Minibinder design review: a Lichenibacterium PepSY domain-containing protein

Target sequence: MTDNGPTSKMFTVFNALRERLSAADLTFAPAAYRDDAMSLVVNEPGEYWEIDVLEDGTVDVEVYVSQGLSDDPAGDIDRLIQRNSDEEPTPPPSERN

Starting binder, 87 residues: SKPATPEEKKKLEEAGRELAPEIAREMLKNGVEKASKVTQKIRGREATFFVRPSKNPKVDAYDVLVNIDVGKRAIGINLTIPKKDLQ

Predicted structure:
Amino acid sequence: MTDNGPTSKMFTVFNALRERLSAADLTFAPAAYRDDAMSLVVNEPGEYWEIDVLEDGTVDVEVYVSQGLSDDPAGDIDRLIQRNSDEEPTPPPSERN
Amino acid sequence: SKPATPEEKKKLEEAGRELAPEIAREMLKNGVEKASKVTQKIRGREATFFVRPSKNPKVDAYDVLVNIDVGKRAIGINLTIPKKDLQ
């Protein structure tokens, strides 16, 4: 007998992911960001991974990446200028960066 | 970079938790409505603070997602701070 559908699937997927992360010896923690998901957060140097397991067992992944201080500021500026042609970027980072 | 000692990690985590509300307060002051990030050094380590409006529509808060490079690994800190607490 299965239990009540999406909650059972969510828990099953969440636990399987947690076991896989543990087996890979990754640093992770549970979190609650969305009211329709259970989350696992994984941190690696410069990377913050949000793994959201939805009620229906769907897995959404969002990764936040630090760009850090440039090793080649002049080169990075040149690349920015070259990239900035006719493509509309997403809103820029905070001015406080 | 050199792996952090347990004592160093503890101090880094304490510093990260202390700075997170300050960074969130600046984001609130500047009316930040989208995900933003601030990277700075804390005790010689690169720390990135990702700040975004909470994904939970029932709370008026910022999520502060902190990533501190400690060598082979990173320290993660997850805070959700109601905007009323940042005034």
């Amino acid at each position: 007998m299965t239990d009540n559908g999406p909650t059972s699937k969510m828990f099953t997927v969440f636990n399987a992911l947690r076991e896989r992360l543990s087996a890979a010896d990754l640093t992770f923690a549970p979190a609650a960001y969305r009211d329709d998901a259970m989350s696992l957060v994984v941190n690696e140097p410069g990377e913050y991974w949000e793994i959201d397991v939805l009620e229906d067992g769907t897995v959404d992944v969002e990764v936040y990446v630090s760009q850090g201080l440039s090793d080649d500021p002049a080169g990075d500026i040149d690349r920015l200028i070259q990239r900035n042609s006719d493509e509309e970027p997403t809103p820029p980072p905070s001015e406080r960066n | 970079s050199k792996p952090a000692t347990p004592e160093e990690k503890k101090k880094l985590e304490e510093a990260g938790r202390e700075l997170a509300p300050e960074i969130a307060r600046e984001m609130l002051k500047n009316g930040v409505e989208k995900a933003s990030k601030v990277t700075q050094k804390i005790r010689g380590r690169e720390a990135t603070f990702f700040v975004r409006p909470s994904k939970n529509p029932k709370v008026d808060a910022y999520d502060v997602l902190v990533n501190i490079d400690v060598g082979k690994r990173a320290i993660g800190i997850n805070l959700t701070i109601p905007k009323k607490d940042l005034q």

The site on this PepSY domain-containing protein combines strands bearing Tyr48, Tyr64 and the acidic Glu50, Asp52 and Glu62 with loops around Tyr33, Pro45 and Ser66. The binder meets it with four strands and their connecting loops. All structures and binding outcomes here are computed, and none has been tested by experiment.

Each mutant is built on the reference, the best design so far, and its substitutions carry forward only if it improves on that design. Residues with three-letter names belong to the target unless labelled as the binder's; those spelled out in full are always the binder's.

1. The first mutant changes lysine 37 to glutamine, phenylalanine 49 to tyrosine, aspartate 69 to serine and arginine 73 to lysine. Lysine 37 hydrogen-bonds to the Val65 backbone, phenylalanine 49 has no steady contact, aspartate 69 grazes Pro45, and arginine 73 engages Glu44 and the Asp25 backbone. The set seems to help predicted binding greatly, and becomes the reference. The glutamine bonds to both the Val65 and Gln67 backbones, while the serine rests on Pro45 and bonds to the Gly46 backbone. These additions plausibly outweigh the lost Glu44 salt bridge.

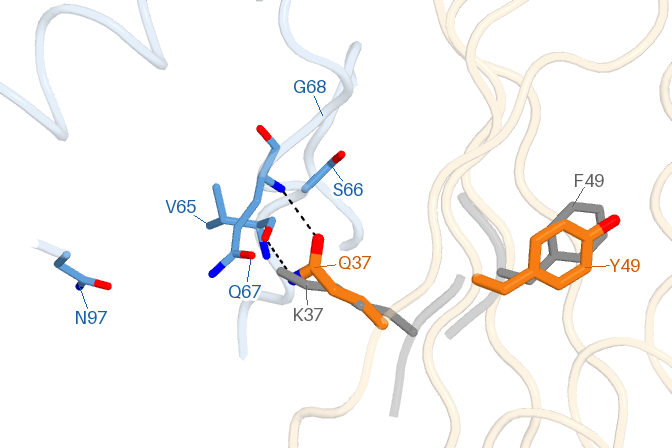
Lysine 37 to glutamine and phenylalanine 49 to tyrosine near target Val65, Ser66 and Gln67, with old side chains gray, new ones orange and target residues blue. Each close-up shows one of several predicted models, with close polar atoms joined by dashes; only those that persist from model to model count as bonds in the text.

2. Lysine 41 goes to aspartate, arginine 43 to methionine and asparagine 56 to leucine. The lysine lies against Leu69, the arginine has no steady contact, and the asparagine shares a backbone hydrogen bond with Tyr33. The modelled complex is likely tighter, and this mutant becomes the reference. The leucine covers Tyr33, Arg34 and Asp35, while neither other new residue holds the target. Nonpolar packing on this loop is a likely, though not isolated, cause.

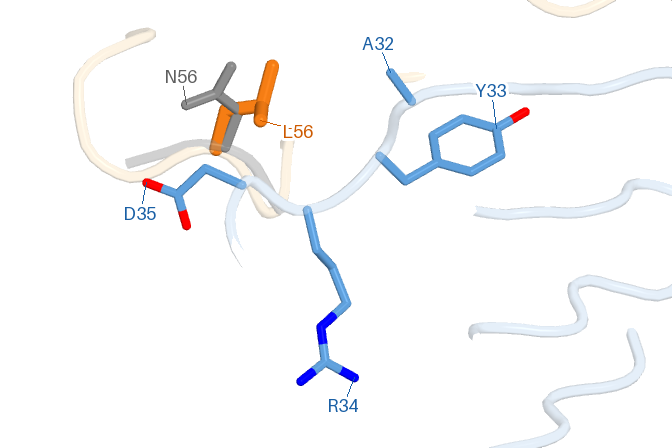
Asparagine 56 to leucine beside target Tyr33, Arg34 and Asp35, with the old binder overlaid on the new pose.

3. The substitutions are glutamate 46 to aspartate, arginine 52 to leucine and asparagine 78 to aspartate. The glutamate bonds to the Leu69 backbone, the arginine engages Glu50, Glu62, Tyr64 and Tyr33, and the asparagine touches Tyr33. This mutant is predicted to bind far less tightly than the reference. It finds no reliable placement, perhaps because removing a positive charge and adding a negative one suits this acidic surface poorly.

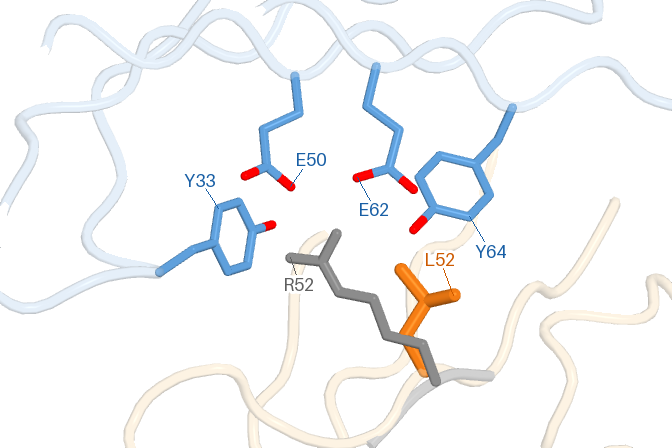
Arginine 52 to leucine, overlaid on the earlier pose, with target Tyr33, Glu50, Glu62 and Tyr64.

4. Threonine 48 becomes isoleucine, phenylalanine 50 leucine and leucine 65 arginine. The threonine hydrogen-bonds to Ser66, the phenylalanine covers Tyr64 through Ser66, and the leucine sits against Tyr33, Tyr48 and Tyr64. These changes seem to hurt predicted binding badly. No dependable pose emerges. Isoleucine lacks the bonding hydroxyl, and arginine probably pushes a charge into an aromatic patch.

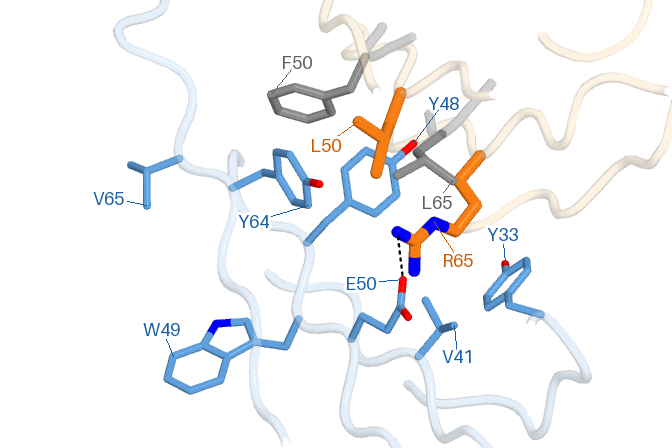
Leucine 65 to arginine and phenylalanine 50 to leucine among target Tyr33, Tyr48 and Tyr64.

5. Here glutamine 40 changes to leucine, phenylalanine 50 to leucine and asparagine 67 to aspartate. The glutamine has no steady contact, the phenylalanine covers Tyr64 through Ser66, and the asparagine bonds to Asn43 and the backbones of Glu44, Gly46 and Glu47. The complex is expected to be much looser. The aspartate keeps only the Asn43 and Gly46 bonds, probably because a carboxylate cannot donate hydrogen bonds as an amide does. Leucine 50 touches Tyr48 and Tyr64 but gives up Val65 and Ser66.

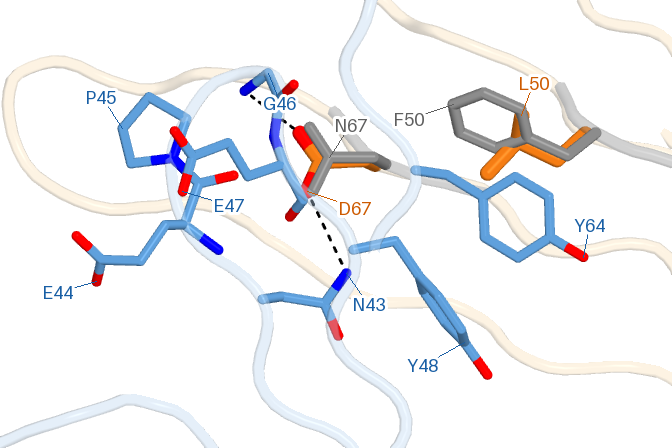
Asparagine 67 to aspartate and phenylalanine 50 to leucine, with target Asn43 through Tyr48 and Tyr64.

6. This mutant takes glycine 31 to leucine, phenylalanine 50 to histidine, lysine 73 to tyrosine and alanine 74 to asparagine. The glycine has no steady contact, the phenylalanine covers Tyr64 through Ser66, the lysine pairs with Asp25, and the alanine nestles against Asn43, Glu44 and Pro45. By prediction, it should bind far more weakly. Its placement is uncertain; a more polar ring at 50 and crowding at 74 are both candidate causes.

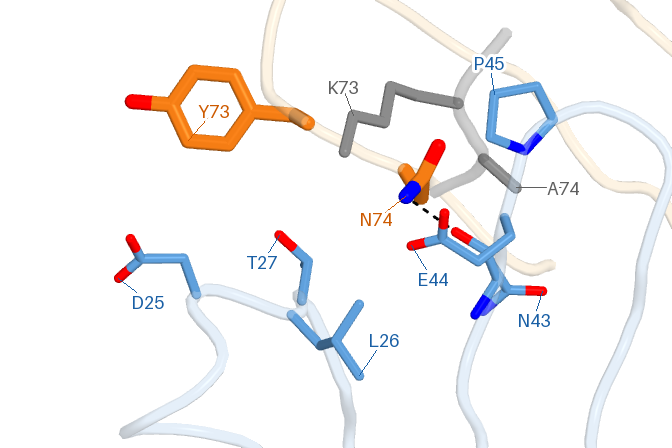
Alanine 74 to asparagine and lysine 73 to tyrosine near target Asp25, Asn43, Glu44 and Pro45.

7. Glutamate 33 goes to alanine, lysine 73 to glutamate and asparagine 78 to arginine. The glutamate has no steady contact, the lysine pairs with Asp25, and the asparagine touches Tyr33. The combination seems to help predicted binding, and becomes the reference. Arginine 78 stays on Tyr33, which binder Lys55 now also touches, while glutamate 73 drops Asp25 and only brushes Pro45. Arginine may suit an aromatic ring near acidic residues, but the contacts do not clearly explain the gain.

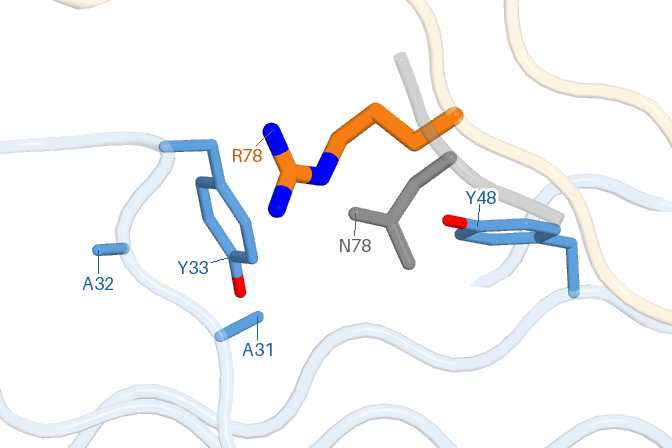
Asparagine 78 to arginine beside target Ala32, Tyr33 and Tyr48.

8. The substitutions are lysine 55 to arginine, leucine 56 to aspartate, aspartate 63 to glutamate and isoleucine 75 to valine. The lysine touches Tyr33 and pairs with Glu50 and Glu62, and the leucine covers Tyr33 and Arg34; the other two graze Tyr33 and Asn43, respectively. The modelled complex is likely far looser. The arginine adds a salt bridge to Asp52, but both it and aspartate 56 leave Tyr33, and binder Pro57 leaves Asp35. Extra charge pairing apparently cannot replace that loop packing.

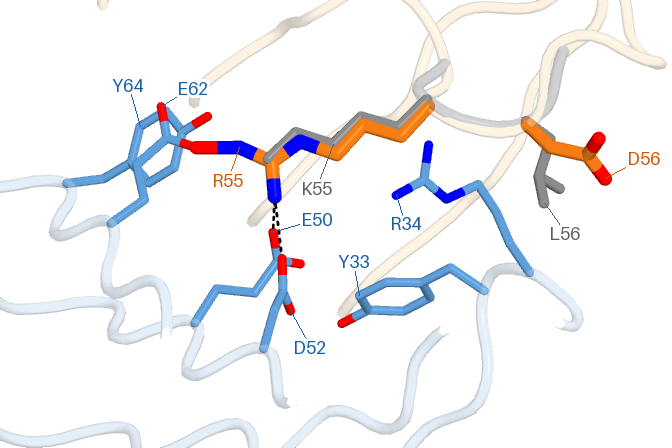
Lysine 55 to arginine and leucine 56 to aspartate near target Tyr33, Arg34, Glu50, Asp52 and Glu62, with the old binder overlaid on the new pose.

9. Arginine 52 becomes histidine, serine 69 aspartate and arginine 78 glutamate. Arginine 52 engages Glu50 and Tyr64, the serine holds Pro45 and the Gly46 backbone, and arginine 78 lies on Tyr33. This mutant is expected to bind much less tightly. Contacts with Tyr64, Pro45 and Tyr33 survive, but position 52's salt bridge and position 69's hydrogen bond go. All three changes also make the binder more negative, probably a liability here.

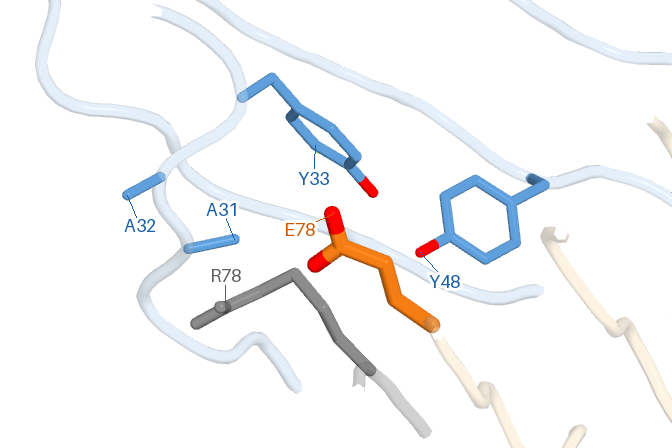
Arginine 78 to glutamate beside target Ala32, Tyr33 and Tyr48.

10. Phenylalanine 50 changes to threonine, glycine 71 to tryptophan and alanine 74 to proline. The phenylalanine covers Tyr64 and Val65, the glycine grazes Pro45, and the alanine fits against Asn43 through Pro45. The set seems very damaging to predicted binding. No convincing complex forms. Threonine offers less packing surface, tryptophan may crowd the loop, and proline may distort the fourth strand.

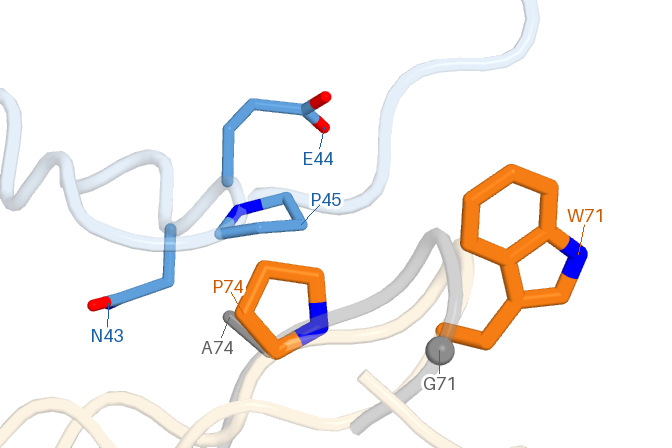
Alanine 74 to proline and glycine 71 to tryptophan, overlaid on the earlier pose, with target Asn43, Glu44 and Pro45.

11. This mutant changes valine 66 to tyrosine, serine 69 to aspartate and glutamate 73 to glutamine. The valine grazes Asn43 and Tyr48, the serine holds Pro45 and Gly46, and the glutamate brushes Pro45. The computed complex is likely looser. All three new residues make only glancing contact. As in mutant 9, aspartate 69 lacks the Gly46 bond, suggesting that this spot favors a small hydroxyl side chain.

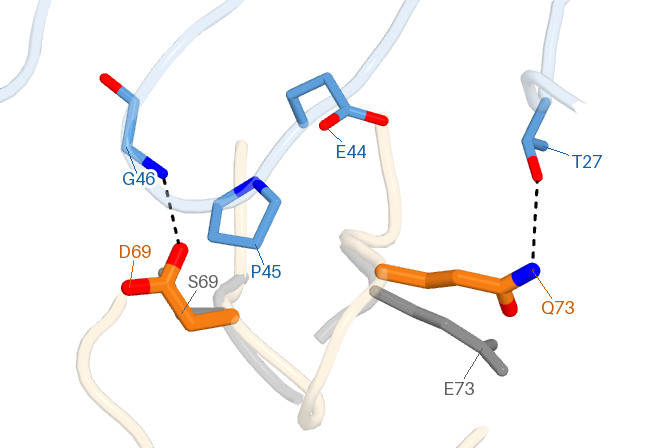
Serine 69 to aspartate and glutamate 73 to glutamine near target Thr27, Pro45 and Gly46.

12. Threonine 39 goes to asparagine, glutamate 46 to tryptophan and lysine 72 to phenylalanine. The threonine rests on Gly68 and Leu69, the glutamate skims the same pair, and the lysine skims Glu44 and Pro45. This mutant is predicted to bind about as well as the reference, which stays. The tryptophan settles on Gly68 and Leu69 as the asparagine withdraws, so gain and loss may cancel. The phenylalanine remains peripheral.

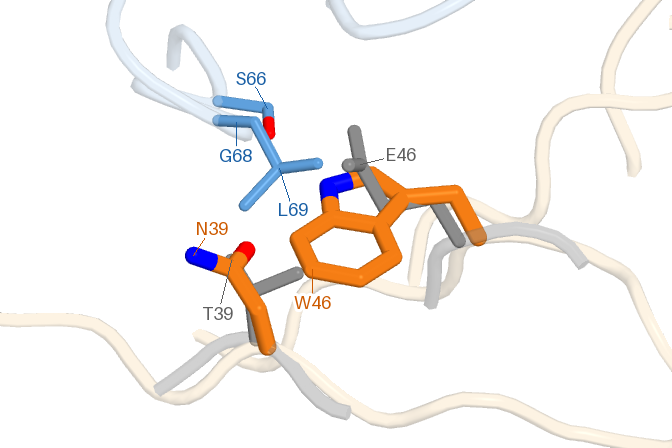
Glutamate 46 to tryptophan and threonine 39 to asparagine beside target Ser66, Gly68 and Leu69.

13. The substitutions are asparagine 67 to methionine, glutamate 73 to asparagine and glycine 76 to leucine. Asparagine 67 bonds along the Asn43 to Glu47 turn, the glutamate brushes Pro45, and the glycine grazes Asn43 and Tyr48. They seem to weaken predicted binding severely. The methionine lies against Gly46 through Tyr48 and the leucine against Asn43 and Tyr48, but position 67's hydrogen bonds vanish. Packing seems a poor replacement where target backbone groups need polar partners.

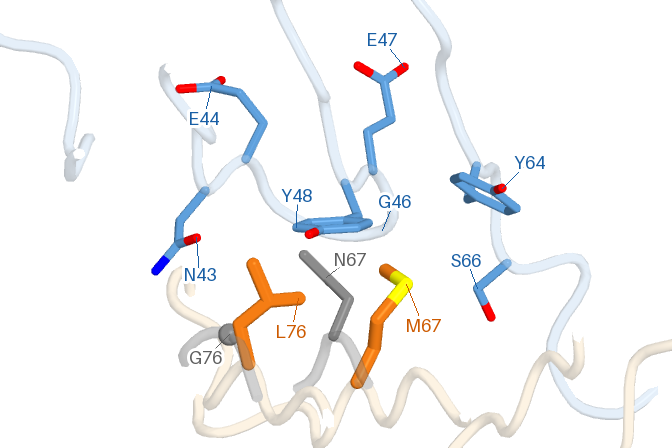
Asparagine 67 to methionine and glycine 76 to leucine, with target Asn43, Gly46, Glu47 and Tyr48.

14. Lysine 55 becomes arginine, leucine 56 tyrosine and leucine 65 arginine. The lysine engages Tyr33, Glu50 and Glu62, leucine 56 covers Tyr33 and Arg34, and leucine 65 meets Tyr48 and Tyr64. The complex is expected to be far looser. Its geometry is unresolved, as in mutant 4, which also carries arginine 65. A buried charge is again suspect, though arginine 55 has also appeared in an unfavorable set.

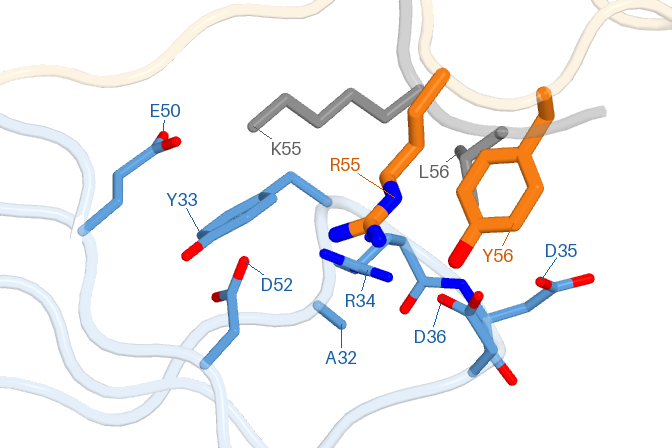
Lysine 55 to arginine and leucine 56 to tyrosine, overlaid on the earlier pose, with target Tyr33, Arg34, Asp35 and Glu50.

15. Here threonine 39 changes to leucine, glutamate 46 to isoleucine and glutamate 73 to phenylalanine. The threonine rests on Gly68 and Leu69, which glutamate 46 skims, and glutamate 73 brushes Pro45. By prediction, the mutant should bind much more weakly. It has no trustworthy pose. The modest contacts at stake do not explain so large a loss, especially as mutant 12 tolerates changes at 39 and 46.

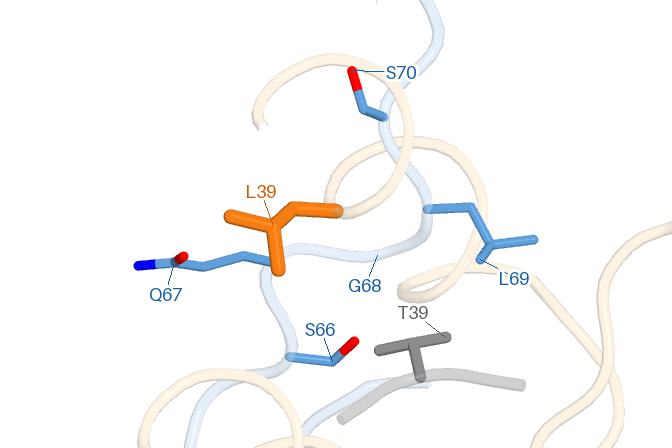
Threonine 39 to leucine, overlaid on the earlier pose, with target Ser66, Gly68 and Leu69.

16. Glutamate 46 goes to aspartate, phenylalanine 50 to proline and arginine 52 to tyrosine. The glutamate skims Gly68 and Leu69, the phenylalanine covers Tyr64 and Val65, and the arginine engages Glu50 and Tyr64. These changes seem to hurt predicted binding greatly. The binder cannot be placed with confidence. Proline probably disrupts the second strand, and tyrosine cannot form the salt bridge.

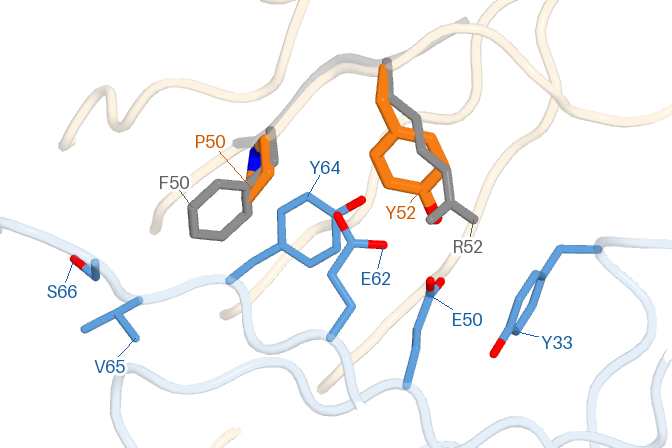
Arginine 52 to tyrosine and phenylalanine 50 to proline, overlaid on the earlier pose, with target Glu50, Tyr64 and Val65.

17. This mutant takes arginine 52 to proline, glutamate 73 to asparagine and isoleucine 75 to methionine. The arginine engages Glu50 and Tyr64, while the others graze Pro45 and Asn43, respectively. The modelled complex is likely much looser. The proline touches Tyr64 but makes neither polar bond. Binder Arg78 picks up Glu50 and binder Lys55 adds Asp52, apparently without compensating for the lost arginine or possible strand distortion.

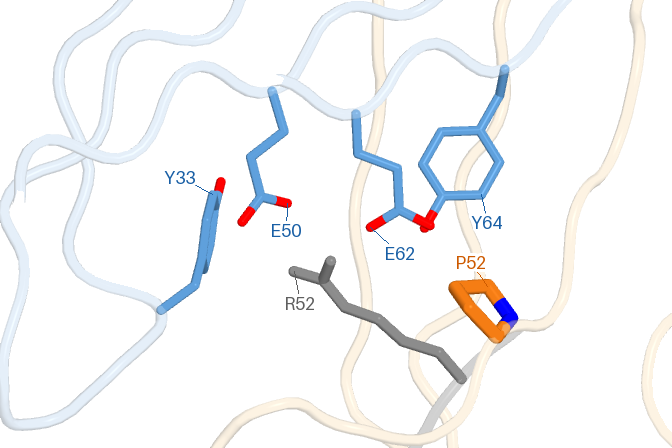
Arginine 52 to proline among target Tyr33, Glu50, Glu62 and Tyr64.

The best design is mutant 7, which also carries forward changes from mutants 1 and 2. Its interface is modelled with confidence, and it is predicted to bind far better than the start.

Final sequence: SKPATPEEKKKLEEAGRELAPEIAREMLKNGVAKASQVTQDIMGREATYFVRPSKLPKVDAYDVLVNISVGKEAIGIRLTIPKKDLQ

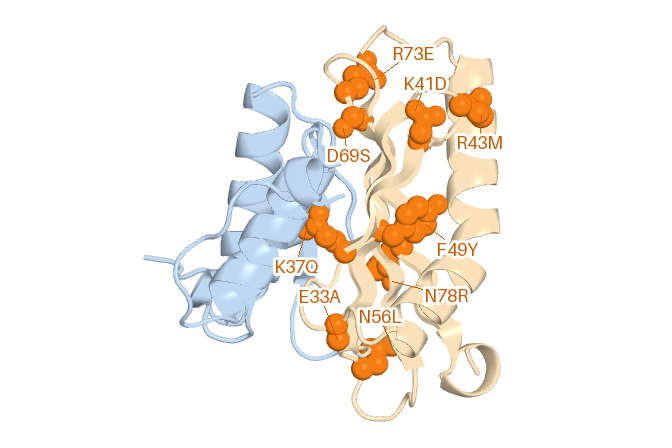
The whole final complex, with the target pale blue, the binder pale orange and side chains that differ from the start as orange spheres.

Because substitutions always come in groups, the preferences at single positions are inferences. At the center, the predictions favor nonpolar binder residues, Phe50 and Leu65, against the target's Tyr48, Tyr64 and Val65. Beside them they favor positive charge, with binder Arg52 and Lys55 facing target Glu50 and Glu62. Binder Leu56 and Arg78 cover target Tyr33.

Along the loops, the predictions favor neutral hydrogen-bonding side chains. Binder Asn67 and Ser69, helped by the small Ala74, fit the target's Asn43 to Glu47 turn, while binder Gln37 and Thr48 hold the target's Val65 to Gln67 stretch.

They disfavor replacing the binder's Phe50, Arg52 or Asn67, putting arginine at 65, placing acids at 56, 69 or 78, and introducing proline into the contacting strands. Added salt bridges or hydrophobic bulk bring no predicted benefit in mutants that give up these central contacts.